User: The target is a bacterial four helix bundle protein.

Target sequence: MQNNNSKEKIELKRRAYIYALDIINFIDSLDRKDFSIEIISKQLLRSATSIGANIIEAQAGSTKKDFTNFFSYALKSANESKFWLGLLRDSHKADGNKANQLLQETKELSNILGSSILTLKGKRKF

Starting nanobody, numbered sequentially along the chain: QVQLQESGGGLVQAGGSLRLSCAASEHTSSVNVGGWFRQAPGKEREFVAAIRKIDGGTYYADSVKGRFTISRDNAKRTQYLQMSSLKPEDTAVYYCAARVLYIFSRKPEDYDYWGQGTQVTVSS

In silico complex, binder last:
């Protein structure tokens, strides 16, 4: 899915916010007495919420370079979040169906960010 | 556990309107999206509409856009499906559903709680 106008830009920010709420809800459902869950959940929470935080920072930036840098940070955070979610799913420490739904959403966010970065780096004037 | 109960089904003539209600048990803080599905005889359960509690955002199947409206009264813990311009092909058992995740989904297997269903019959 791609979002290329101001209504779609508002939707990306909102979408990342909703995703972050679902990550919090997902983590809150895990057994945090499990040592691996505790550690991996902290990493997932940081990386997943950074996606939205960097999208917001990009929109506050004054230059194309700043905008591109923040989107690049958001993309890196999305890719990191895929790793943590995958570990929780594949180690059988989380509900597989919910982890897969979040993995799919993380992939969609990363695709939007990747497409936007390619546009900013040289295919279109911003 | 969240328990959902539908009401408001019945017989209605084509072109008519009907409002379905879905009341949730008093403990609903763990659910974030309410939905409606329907199942006609011999067919699979299909998505109709969803509403997200936190922002009131809505999502509709293409077949009902412009005719059906989903809404929610948080104080009553009730969601509604207002159906207008009803067609015979809208005849189905309508199910209220709820999901823990905030992200919308059209897939029945992604919903965590279900009502027992209410029959809607649209005569020609």
């Amino acid at each position: 899915m791609q979002n290329n106008n101001s209504k779609e830009k508002i939707e990306l920010k909102r979408r990342a916010y909703i995703y972050a709420l679902d990550i919090i809800n997902f983590i809150d459902s895990l057994d945090r007495k499990d040592f691996s869950i505790e550690i991996i959940s902290k990493q997932l929470l940081r990386s997943a919420t950074s996606i939205g935080a960097n999208i917001i920072e990009a929109q506050a930036g004054s230059t194309k370079k700043d905008f591109t840098n923040f989107f690049s940070y958001a993309l890196k955070s999305a890719n990191e979040s895929k790793f943590w979610l995958g570990l929780l799913r594949d180690s059988h420490k989380a509900d597989g169906n919910k982890a897969n739904q979040l993995l799919q959403e993380t992939k969609e966010l990363s695709n939007i960010l990747g497409s936007s970065i390619l546009t900013l780096k040289g295919k279109r004037k911003f | 556990q969240v328990q959902l109960q539908e009401s408001g089904g019945g017989l209605v003539q084509a072109g008519g309107s009907l409002r379905l209600s879905c009341a949730a048990s008093e403990h609903t803080s763990s659910v974030n999206v309410g939905g409606w599905f329907r199942q006609a005889p011999g067919k699979e359960r299909e998505f109709v509409a969803a509403i997200r509690k936190i922002d009131g955002g809505t999502y509709y199947a293409d077949s009902v856009k412009g005719r059906f409206t989903i809404s929610r009264d948080n104080a009553k813990r009730t969601q509604y499906l207002q159906m207008s311009s009803l067609k015979p092909e809208d005849t189905a058992v309508y199910y209220c559903a709820a999901r823990v995740l905030y992200i919308f989904s059209r897939k029945p297997e992604d919903y965590d709680y279900w009502g027992q269903g209410t029959q809607v019959t649209v005569s020609s």

All structures and binding effects discussed here are computed, not measured.

What happens when the nanobody takes V100Y and I103H, both in CDR3?

Model: The modelled interaction gets weaker. Y100 still lies against the target's K98, adds packing on N25 and hydrogen-bonds to that residue's backbone, whereas V100 bonded to N25 through its own backbone. H103 adds a hydrogen bond to the target's D22 but loses isoleucine's packing on D22 and E105. The pose shifts, bringing the binder's Y102 against N25. Lost packing may outweigh the new contacts, though neither mutation can be blamed alone.

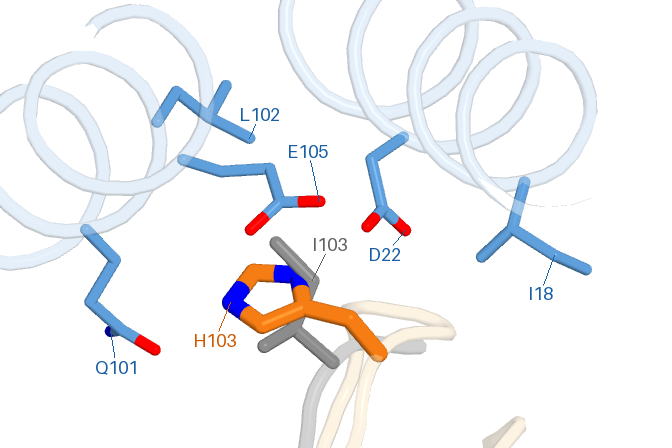
I103H beside target residues I18, D22, Q101, L102 and E105, with the old side chain gray, the new one orange and the target's residues blue. Throughout, dashed lines are the polar contacts of just the one model drawn; some don't hold up in repeat predictions, and the text doesn't count them.

User: What about D55T in CDR2, with R99Y and I103L in CDR3?

Model: This variant's predicted interaction is much weaker, and it has no reliable pose. In the starting design, D55 forms a salt bridge with the target's R14, R99 hydrogen-bonds to its Q101, and I103 rests on its D22 and E105. Two charges and a side-chain shape change together, so the cause is unresolved.

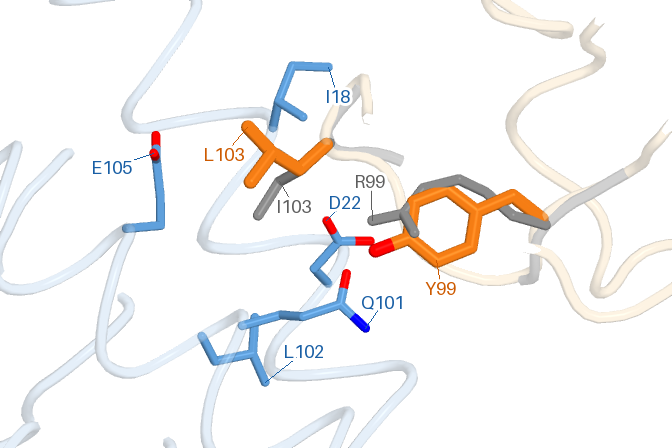
I103L and R99Y, laid onto the earlier design's pose, with target residues I18, D22, Q101, L102 and E105.

User: And L101M in CDR3?

Model: It strengthens the modelled interaction, and this variant becomes the current lead. M101 keeps leucine's contacts with the target's D22, K98 and Q101 and also reaches the target's L102. A longer, unbranched side chain probably gets to that nonpolar surface more easily. The pose adjusts too, placing the binder's I54 against target I18 and its I103 against target Y19.

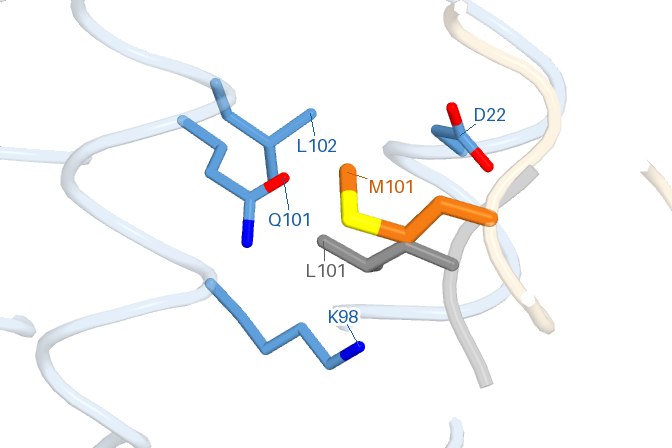
L101M with target residues D22, K98, Q101 and L102.

User: How does the current lead respond to F104H and D112W in CDR3?

Model: The computed interaction weakens sharply, leaving no dependable pose. D112 made a salt bridge with the target's K98, which a bulky, neutral tryptophan cannot form. That is a plausible cause, but F104, despite having no steady target contact, could matter to the loop's shape.

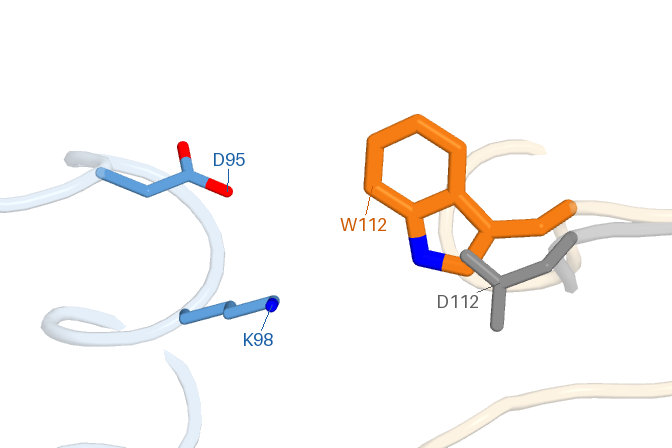
D112W with target residues D95 and K98.

User: Suppose V33I in CDR1 is combined with Y102L and I103F in CDR3.

Model: The modelled interaction gets stronger, so all three carry forward into the current lead. The binder's L102 does what tyrosine did, packing on the target's L21 and D22 with a backbone hydrogen bond to D22. F103 also keeps its backbone bond to D22, but its packing moves from the target's Y19, D22 and E105 to Q101, L102 and E105. The ring may suit that stretch of helix, although the credit cannot be divided. Position 33 makes no steady contact either way, and the shifted pose separates the binder's I54 from target I18.

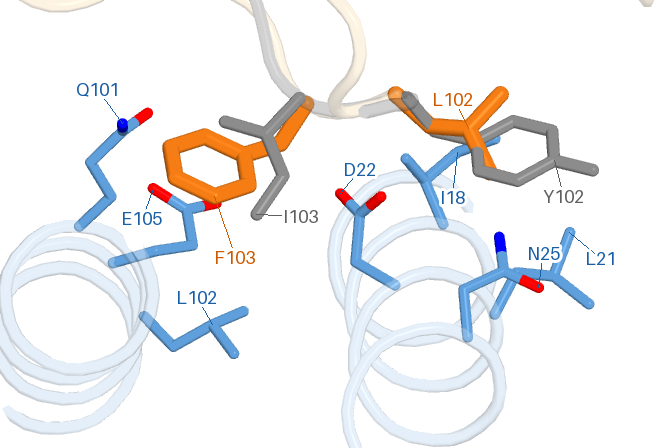
I103F and Y102L with target residues I18, L21, D22, N25, Q101, L102 and E105.

User: What do D55F in CDR2 and L102A in CDR3 do?

Model: Together they make the predicted interaction far weaker. D55 only grazes the target's R14 in the current lead, while F55 lies against R14, Y17 and I18. A102 retains the backbone hydrogen bond to the target's D22 but no longer packs on L21 or D22. Alanine is probably too small to cover that patch, though removing the negative charge near R14 may also contribute.

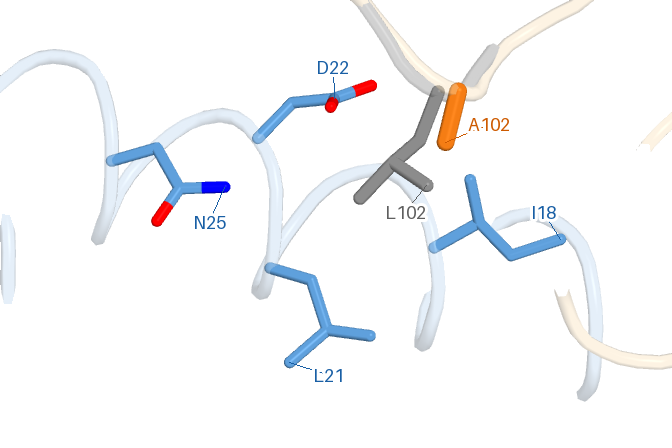
L102A with target residues I18, L21, D22 and N25.

User: How about M101H and F103T in CDR3?

Model: A large weakening of the modelled interaction follows, and no pose can be trusted. M101 and F103 both pack on the target's Q101 and L102. Histidine is more polar and less flexible than methionine, and threonine is much smaller than phenylalanine, so the pair plausibly strips away nonpolar cover there.

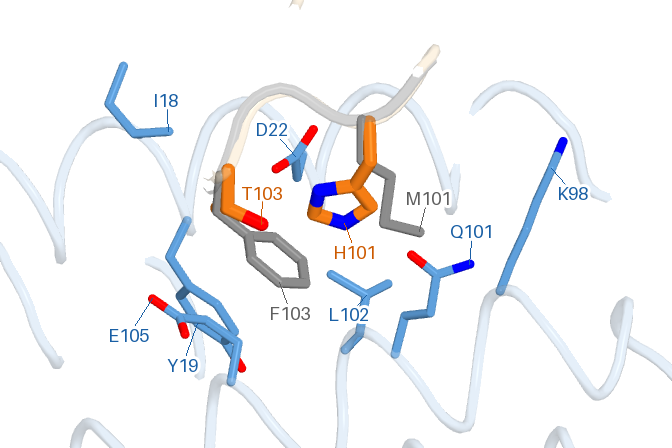
F103T and M101H, laid onto the earlier design's pose, with target residues including D22, K98, Q101, L102 and E105.

User: What comes of R52K and D55N in CDR2, plus F103W in CDR3?

Model: The computed interaction is much weaker, with no convincing placement on the target. R52 was packing on the target's I18, D55 was brushing R14, and F103 lay on the target's Q101, L102 and E105. Lysine lacks arginine's flat head, asparagine removes a charge, and tryptophan needs more room. Any of these could matter.

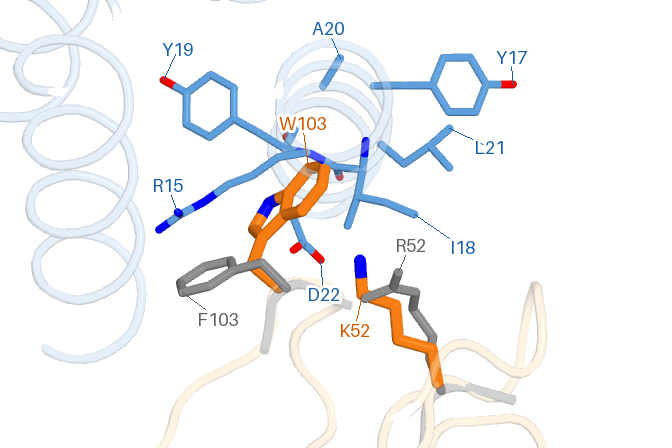
F103W and R52K, laid onto the earlier design's pose, with target residues including I18, Y19, L21 and D22.

User: And if CDR3 takes M101I and L102G?

Model: The modelled interaction becomes far weaker and the pose uncertain. Isoleucine is shorter than methionine and branches near the backbone, so it may not reach the target's L102. Glycine removes the side chain that covered the target's L21 and may loosen the backbone that bonds to D22. Both explanations are inferences from the current lead's contacts.

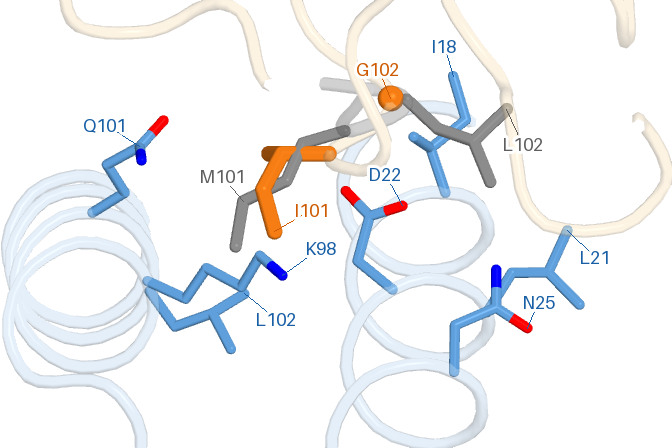
M101I and L102G with target residues I18, L21, D22, N25, K98, Q101 and L102.

User: What is the effect of D55T in CDR2 with R99I in CDR3?

Model: They greatly weaken the predicted interaction, and no well-defined pose emerges. Isoleucine's side chain cannot replace R99's hydrogen bond to the target's Q101, while threonine removes the charge from a light contact with the target's R14. This variant cannot separate the two effects.

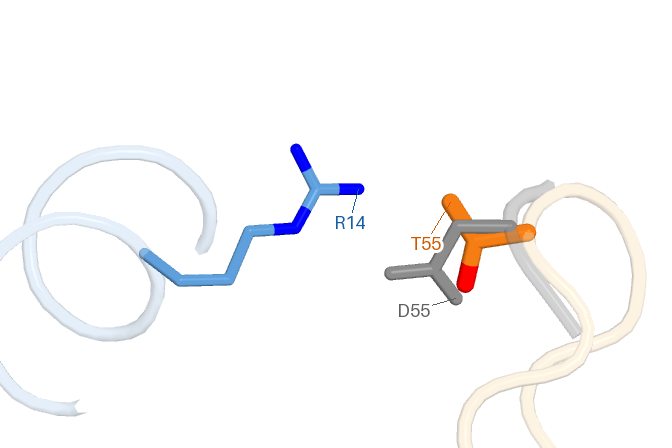
D55T, laid onto the earlier design's pose, with target residue R14.

User: What does R52V in CDR2 do by itself?

Model: The modelled interaction gets weaker. R52 sits close to the target's R14, another positive charge, but it also packs on I18. Valine removes the like-charge pairing, loses I18 and only skims R14, while the binder's Y59 gains a hydrogen bond to R14. The long side chain's packing seems to be worth more than relieving any repulsion.

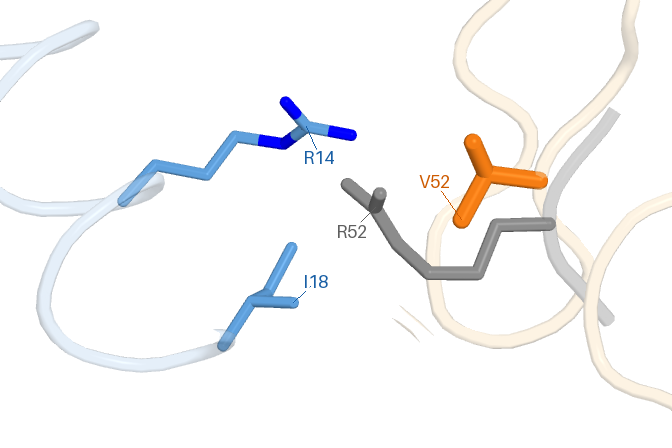
R52V with target residues R14 and I18.

User: How do L102T and F103V in CDR3 fare?

Model: The computed interaction falls off steeply, without a credible pose. The binder's L102 covered target L21, and its F103 covered target Q101, L102 and E105. Both replacements are smaller and branch near the backbone, which could reduce packing and disturb the two residues' backbone hydrogen bonds to the target's D22.

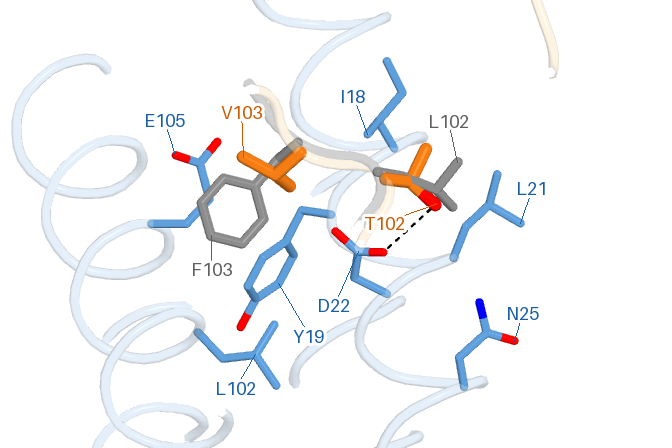
F103V and L102T with target residues including L21, D22, L102 and E105.

User: What about R99I alone in CDR3?

Model: That mutation is enough to make the modelled interaction much weaker, with no reliable pose. Arginine's hydrogen bond to the target's Q101 may be important, or arginine may help shape the loop. The earlier R99Y variant fits either reading. Because R99I suffices, its pairing with D55T says little about the binder's position 55.

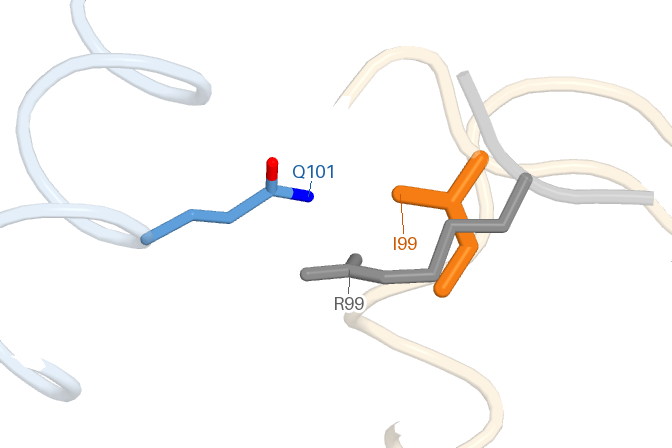
R99I with target residue Q101.

User: What happens with G57A in CDR2 and D110F in CDR3?

Model: The predicted interaction gets stronger, and the variant becomes the current lead. D110 packed on the target's Q101, whereas F110 spans Q101 and Q104, and the binder's K107 now meets Q104 too. An aromatic ring can lie along glutamine side chains, which may explain the gain. Position 57 has no steady contact before or after, but an indirect contribution remains possible.

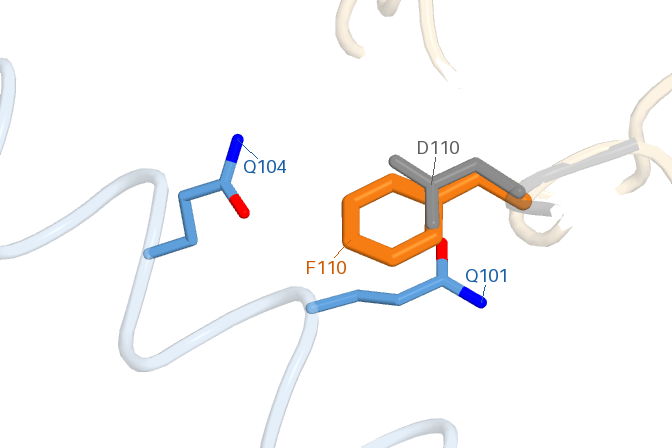
D110F with target residues Q101 and Q104.

User: And P108A in CDR3?

Model: The modelled interaction is essentially unchanged, so the current lead keeps its proline. Neither residue contacts the target steadily, and proline's rigidity appears to matter little here.

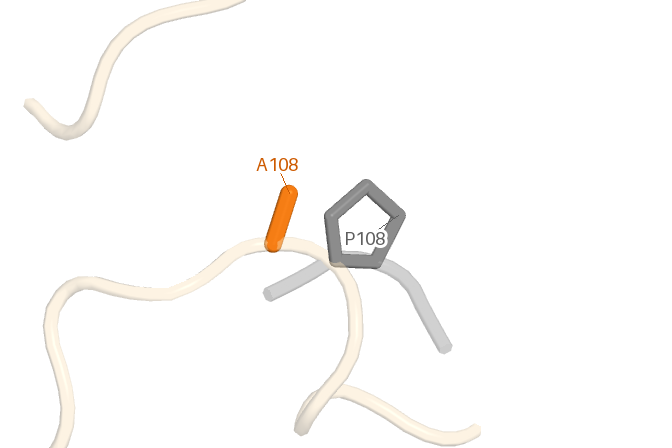
P108A, with no target residue close enough to be drawn.

User: Which design comes out best overall?

Model: The one carrying V33I, G57A, L101M, Y102L, I103F and D110F. Its predicted interaction is far stronger than the starting nanobody's, and its modelled interface is confident.

Final sequence: QVQLQESGGGLVQAGGSLRLSCAASEHTSSVNIGGWFRQAPGKEREFVAAIRKIDGATYYADSVKGRFTISRDNAKRTQYLQMSSLKPEDTAVYYCAARVMLFFSRKPEFYDYWGQGTQVTVSS

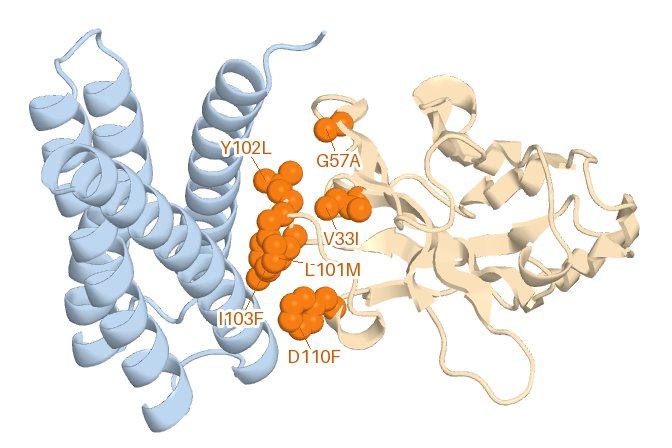
The whole final complex, with the target pale blue, the binder pale orange and side chains that differ from the start as orange spheres.

User: What does this target want from a binder?

Model: The predictions favor a CDR3 that lays sizeable nonpolar side chains across the target's helices. At binder position 101, they favor flexible methionine, reaching target D22, K98, Q101 and L102. The best design follows it with leucine at 102, covering target L21, and phenylalanine at 103, on target Q101, L102 and E105. Both hydrogen-bond through their backbones to target D22. Phenylalanine at binder position 110 extends the surface to target Q104, which the binder's K107 also hydrogen-bonds to.

Around that core, the predictions favor keeping the binder's R99 for its bond to target Q101 and its R52 for packing on target I18. The binder's D55, salt-bridged to target R14 in the final model, and D112, paired with target K98 at the start, also look worth keeping, though neither was changed alone.

They disfavor replacing either arginine with a short nonpolar residue. They also argue against small or polar side chains at binder positions 101 to 103, although that evidence comes from combined mutations.